# Shaping a minibinder for a bacterial HIT domain-containing protein

The target was a bacterial HIT domain-containing protein: MCYDKNNTFAKILRGDIPSNTIYEDYYTLAFKDIDPCTPFHVLIVPKGDYVSLSDFSQKASDSEILGFVRAIGNIIYQFNLAEKGYRIVANSGSDANQEVLHFHLHMLAGRKLGSMCK

The starting minibinder was: MTELEELMAKIESGEITEEMTEKALKEYQKLLAENPDPSKFPPEVAKKYAEYRALILVYGKYLESQ

The two are predicted to dock like this:
Amino acid sequence: MCYDKNNTFAKILRGDIPSNTIYEDYYTLAFKDIDPCTPFHVLIVPKGDYVSLSDFSQKASDSEILGFVRAIGNIIYQFNLAEKGYRIVANSGSDANQEVLHFHLHMLAGRKLGSMCK
Amino acid sequence: MTELEELMAKIESGEITEEMTEKALKEYQKLLAENPDPSKFPPEVAKKYAEYRALILVYGKYLESQ
Repeated sequence: MCYDKNNTFAKILRGDIPSNTIYEDYYTLAFKDIDPCTPFHVLIVPKGDYVSLSDFSQKASDSEILGFVRAIGNIIYQFNLAEKGYRIVANSGSDANQEVLHFHLHMLAGRKLGSMCK
Repeated sequence: MTELEELMAKIESGEITEEMTEKALKEYQKLLAENPDPSKFPPEVAKKYAEYRALILVYGKYLESQ
């Protein structure tokens, strides 16, 4: 699978289209999902050209990986999500309905989230 | 030389220091946390917001080149 530099998240990262950004640092951007399914529904992306979690794990530098995980923790702290809890989901490929081929995590919180799978 | 290439050169030379970029990051994050609509920023604030983001992006690339 080849990275497409014209995907929606690449455009958001460059500033070509707007997003409701809630967090950014050297390595990571996080913004609200446009069609949220929970009261807190945020997408968290690394800034490099990675199509999936496995692509990220194989190609990203140690600094990018560490920075990404630290940013996730910073978001959890900033929005006080640790007490009530949150769910993080990585979708990859068509079976998981990945529509944008830029690696991203969903972070879901703000209500009881239900069981993992039906 | 593009604006981004000039920023990279200044970072590589030490003209723009790590301390300066960390300050810019904190100011940028403060602007984000206040959740103002960037389209409604006064011109001088909008310019500062854009300058901070440009520096943050270039410094992130610099760190990856090390």

All structures and binding outcomes here are computer predictions rather than measurements.

## Around target E24 and Y26

Round 1 tried R53G, and predicted binding was far weaker than for the starting design, the first baseline. On binder helix 3, R53 had formed a salt bridge with target E24 and a hydrogen bond to the backbone of target L13. Glycine has no side chain to supply either, and the variant could not be placed reliably on the target.

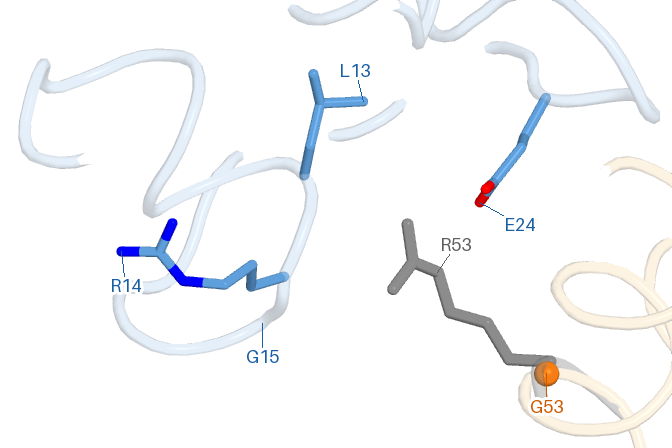
R53G overlaid on the baseline pose near target L13 and E24, with the old side chain gray, the new residue orange and target residues blue. Throughout, dashed lines are the polar contacts of just the one model drawn; the text counts only contacts that most of the models share.

In round 2, E22K+Y28E was predicted to impair binding severely. On binder helix 2, E22 had only grazed target Y26, while Y28 had packed against target E24 and hydrogen-bonded to it. No dependable complex emerged. Repulsion between two glutamates is a plausible cause, though the edits were not separated.

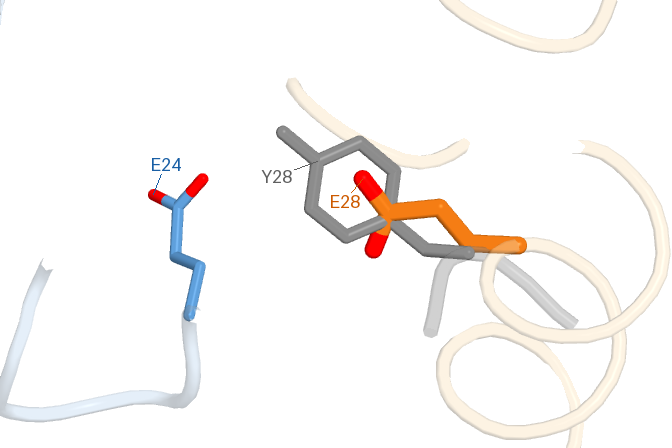
Y28E overlaid on the baseline pose beside target E24.

Round 3, L25V+Y59M+L63V, also gave much weaker predicted binding. All three original side chains had rested against target Y26, with L25 reaching target D25 too. The new arrangement was uncertain, but shorter valines and the loss of a ring may have left the target tyrosine poorly covered.

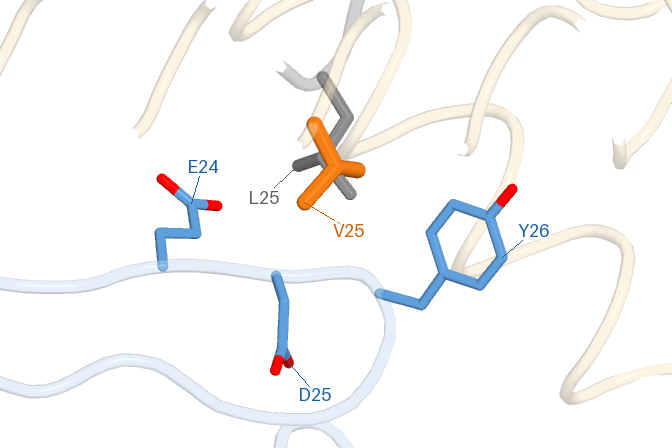
L25V beside target E24, D25 and Y26.

Y28R, alone in round 4, weakened predicted binding. The arginine formed a salt bridge with target E24 in place of tyrosine's hydrogen bond and packing. Binder Q29 gained contacts with target I22, Y23 and Q78, while binder L32 left target T21. Complementary charge apparently could not replace the ring's fit, and the starting design remained the baseline.

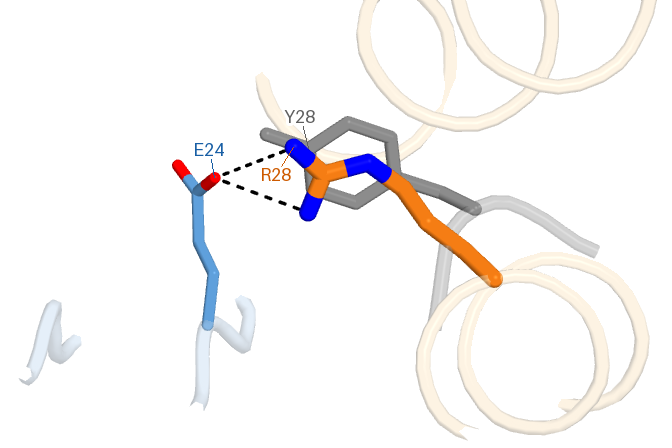
Y28R beside target E24.

## The end of helix 3 and its neighbors

Round 5 introduced E64R, which was predicted to improve binding greatly. The binder's glutamate had hydrogen-bonded to target S61, but sat against the target's own E64, another negative charge. Arginine packed against target K47 and E64 and hydrogen-bonded to the backbone of target Y26, while binder L63 gained contact with target Y27. Relief of charge repulsion probably explains much of the gain. This variant became the baseline.

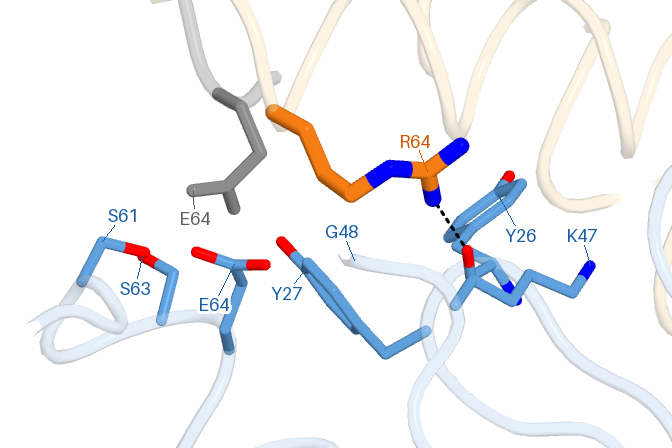
E64R among target Y26, K47, S61 and E64.

With E18D+L25F+L63F in round 6, predicted binding was far weaker. Binder E18 had no stable partner, whereas the leucines had lain against target D25, Y26 and Y27. No reliable binding geometry was found, but phenylalanines may have been too bulky here. Together with round 3, this suggests that shape matters as well as hydrophobicity.

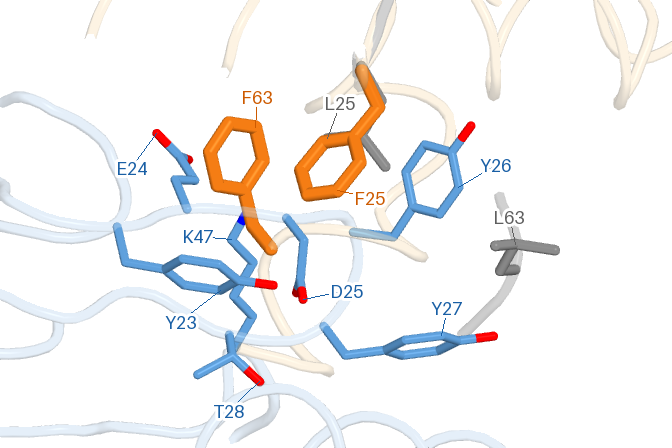
L25F and L63F overlaid on the baseline pose around target D25, Y26 and Y27.

Round 7 combined A33I+L57Y+Y59A and was predicted to impair binding. Binder I33 just brushed target Q78. Y57 packed against target L13 and R14, where leucine had only skimmed target E24 and K47. A59 still touched target Y26, though alanine offers far less surface than tyrosine. Despite new contacts elsewhere, binder T21 and L63 lost their packing on target Y26 and Y27, respectively. Thinner coverage of those rings may have outweighed the gains.

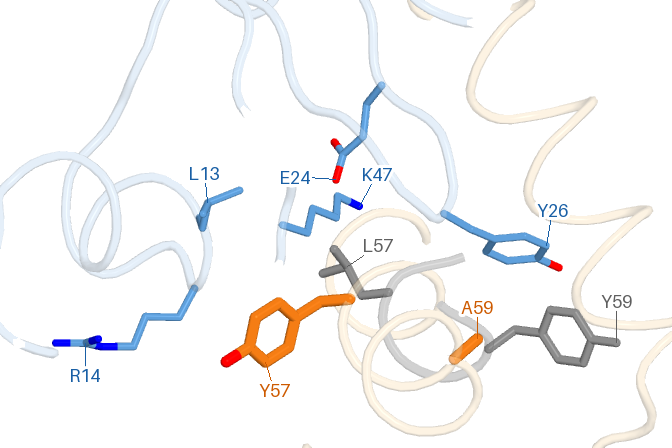
L57Y and Y59A with target L13, R14 and Y26.

## The binder loop and the flanking helices

Round 8 tested L4K+P38T, leaving predicted binding essentially unchanged. Neither residue at binder position 4 held a steady contact. In the loop, T38 hydrogen-bonded to the backbone of target S19 and packed against target T21, which proline had not done. Lost packing on target Y23 and Y26 may have offset this, and the edits were not kept.

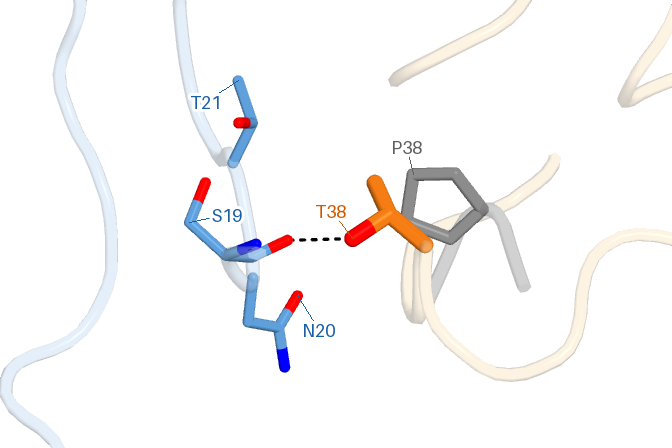
P38T near target S19, N20 and T21, with the old binder overlaid on the new pose.

Predicted binding fell sharply in round 9 with E18N+Q29I+I56K. Binder E18 had lacked a steady contact, but Q29 had hydrogen-bonded to the backbone of target E24, and I56 had packed against target Y26. The variant had no trustworthy placement. Isoleucine's side chain cannot make that hydrogen bond, and lysine brings charge into a packing site, so either could have contributed.

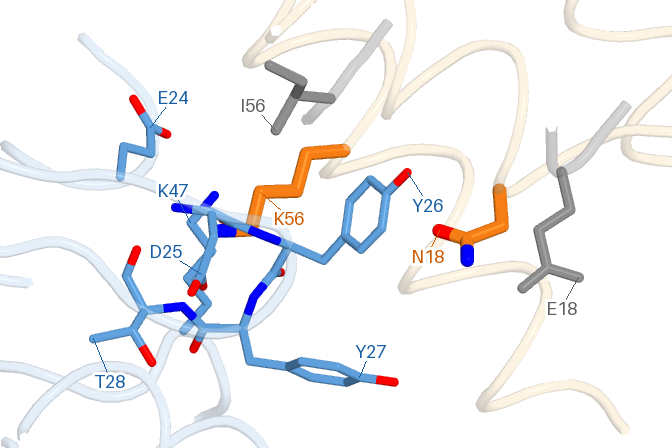
I56K and E18N overlaid on the baseline pose near target E24, Y26 and K47.

Round 10 brought together L4K+P38T+L57Y, and predicted binding was stronger. K4 now hydrogen-bonded to the backbone of target R14, and Y57 again lay against target L13 and R14. T38 hydrogen-bonded to target S19 and N20 and packed on N20 and T21. Binder D37 and Y49 added hydrogen bonds to target N20 and T21, respectively, although binder L63 and R64 gave up contacts with target Y27 and Y26.

Only L57Y distinguished this variant from round 8, so tyrosine helped in this setting, perhaps by steadying that side of the interface so the loop could engage. All three edits joined the baseline.

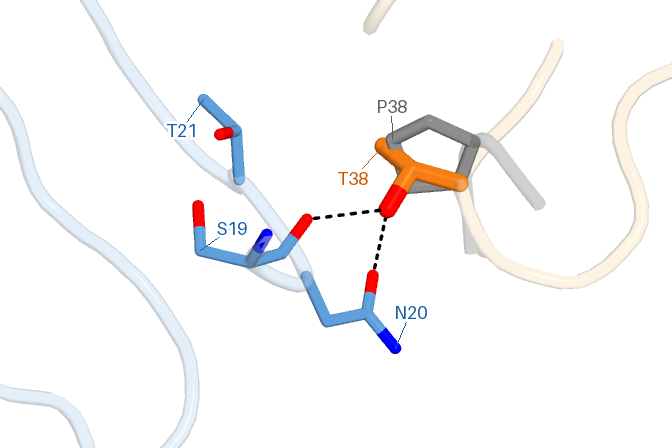
P38T beside target S19, N20 and T21, with the previous binder superimposed on the new pose.

## The helix faces opposite target T21 to Y26

E18L+T21F+L32W, in round 11, was predicted to impair binding heavily. Binder E18 had lightly touched target Y26, binder T21 had packed against that ring, and L32 had rested on target T21. The resulting complex was too uncertain to interpret, but large aromatics may have crowded sites that suited smaller residues.

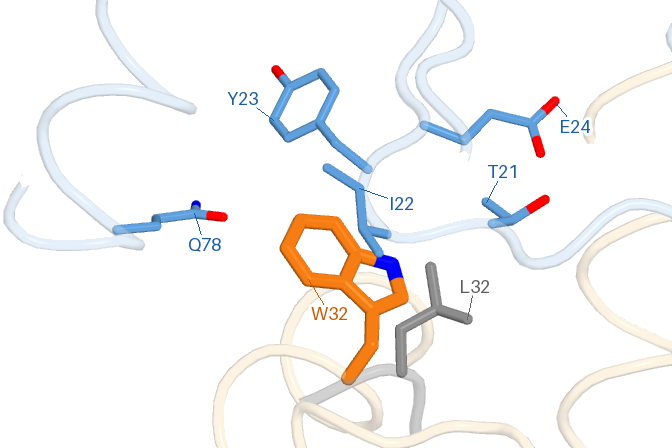
L32W near target T21, Y23 and Q78.

Round 12 paired A46K+I56F and strengthened predicted binding. Binder position 46 had no lasting target contact before or after. Isoleucine 56 had packed against target E24 and Y26; phenylalanine kept the Y26 contact and gained a backbone hydrogen bond with target K47. Binder L63 also regained target Y27. Aromatic packing is an appealing explanation, though I56F was never tested alone. Both edits were carried forward.

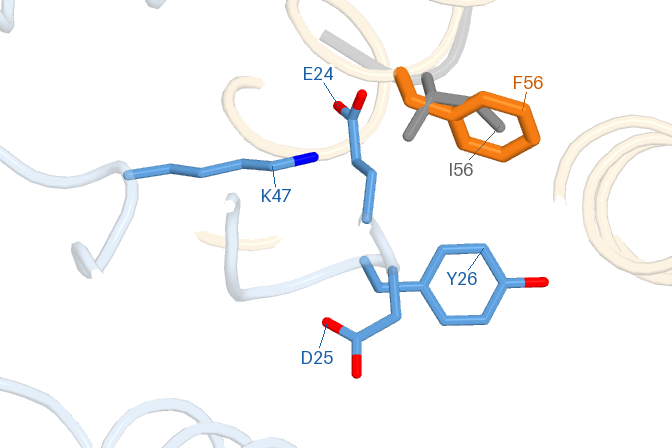
I56F beside target E24, Y26 and K47.

In round 13, E22L+Q29L+D37L made predicted binding much weaker. L22 kept a backbone hydrogen bond with target Y26 and added packing. L29 touched target Y23 but lost glutamine's hydrogen bond to the target E24 backbone, while L37 lost aspartate's bond to target N20. Extra hydrophobic contact seemingly could not compensate for those polar links.

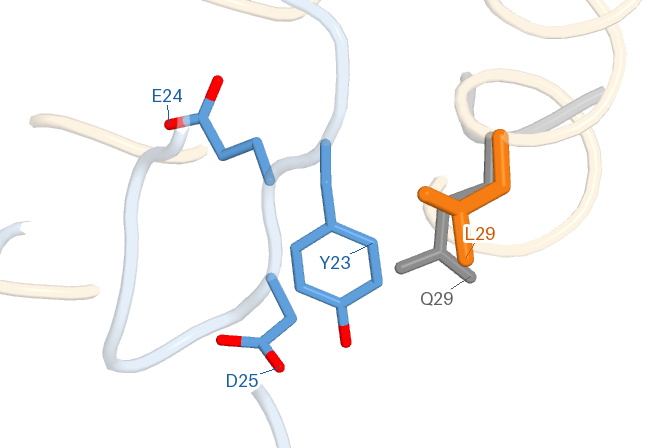
Q29L beside target Y23, E24 and D25.

## The side chains facing target R14 and E24

Round 14, K4R+E22R+R53S, was predicted to impair binding greatly. R4 and R22 preserved their predecessors' hydrogen bonds with target R14 and Y26. S53, however, held no steady contact, whereas arginine had bonded to the backbones of target I12 and L13, packed on E24 and L29, and formed the E24 salt bridge. Given round 1, losing R53 was the likeliest cause.

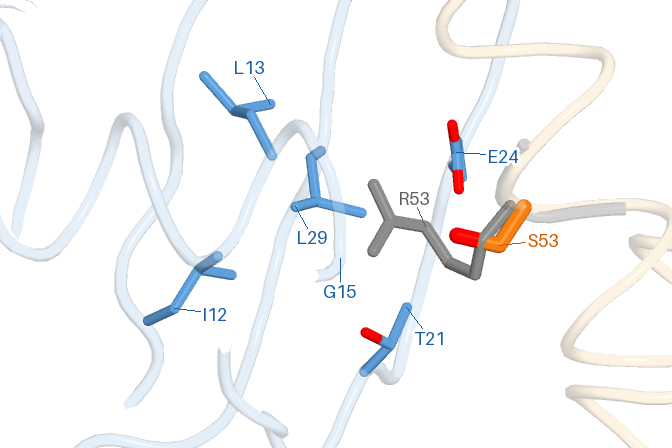
R53S with target I12, L13, E24 and L29.

Round 15 tried Y28N alone, and predicted binding dropped steeply. Asparagine can form hydrogen bonds, but it was apparently too short to reach target E24 as tyrosine had. Binder Y49 also lost its hold on target T21, and a new salt bridge between binder D37 and target K32 did not make up the difference.

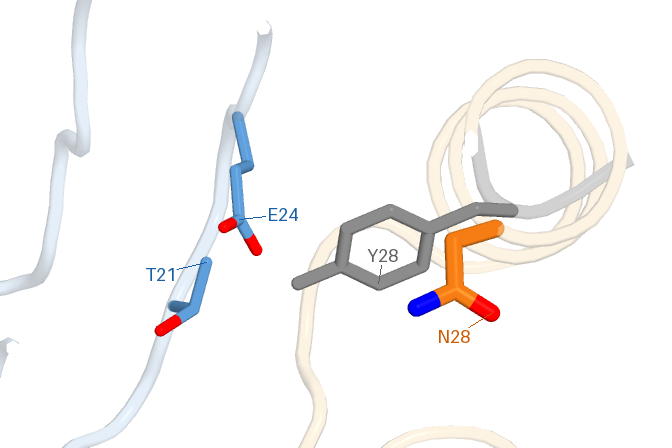
Y28N near target T21 and E24.

Y28L followed in round 16, with weaker predicted binding. Leucine retained packing against target E24 but could not hydrogen-bond to it. Binder Y49 lost packing on target T21, and F56 lost its backbone bond with target K47. The penalty was milder than with asparagine, suggesting that both tyrosine's bulk and its hydroxyl contributed.

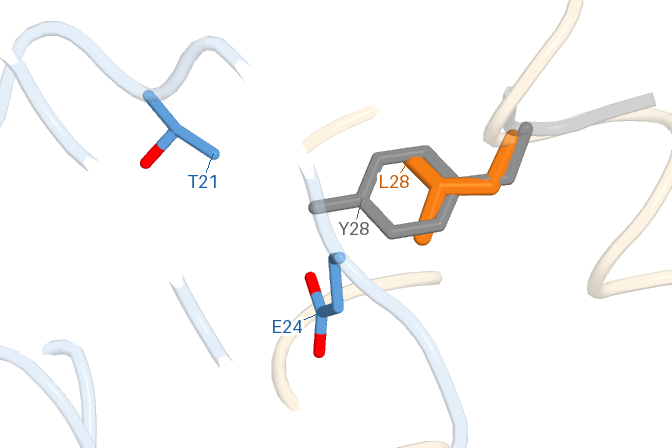
Y28L near target T21 and E24.

## The whole interface

The best design came from round 12. It carried L4K+P38T+A46K+I56F+L57Y+E64R, and its predicted binding was far stronger than the start's, with a confidently modelled interface.

Its sequence was: MTEKEELMAKIESGEITEEMTEKALKEYQKLLAENPDTSKFPPEVKKKYAEYRALFYVYGKYLRSQ

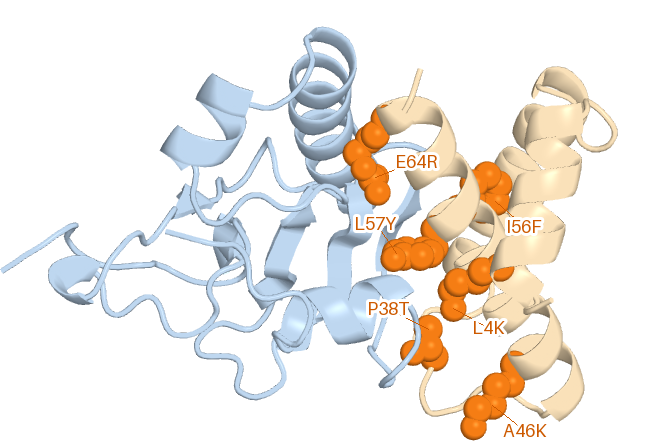
The final complex, with the target pale blue, the binder pale orange and side chains that differ from the start as orange spheres.

The predictions favor a binder that meets target E24 with arginine at position 53, for charge and reach, and tyrosine at 28, for packing and a hydrogen bond. Glutamine at 29 adds a link to the same residue's backbone. Around target Y26, they favor closely fitted hydrophobic and aromatic side chains, namely binder L25, F56, Y59 and L63, although that evidence came from combined edits.

At the edges, the predictions favor arginine at binder position 64, and tyrosine at 57 against target L13 and R14 in company with binder K4 and a polar D37 and T38 loop along target S19 to T21. They argue against placing acidic side chains beside target E24 or E64 and against shortening binder R53 or Y28. More tentatively, they disfavor resizing the leucines around target Y26, adding bulky rings at binder positions 21 and 32, and trading hydrogen-bonding side chains for hydrophobic ones.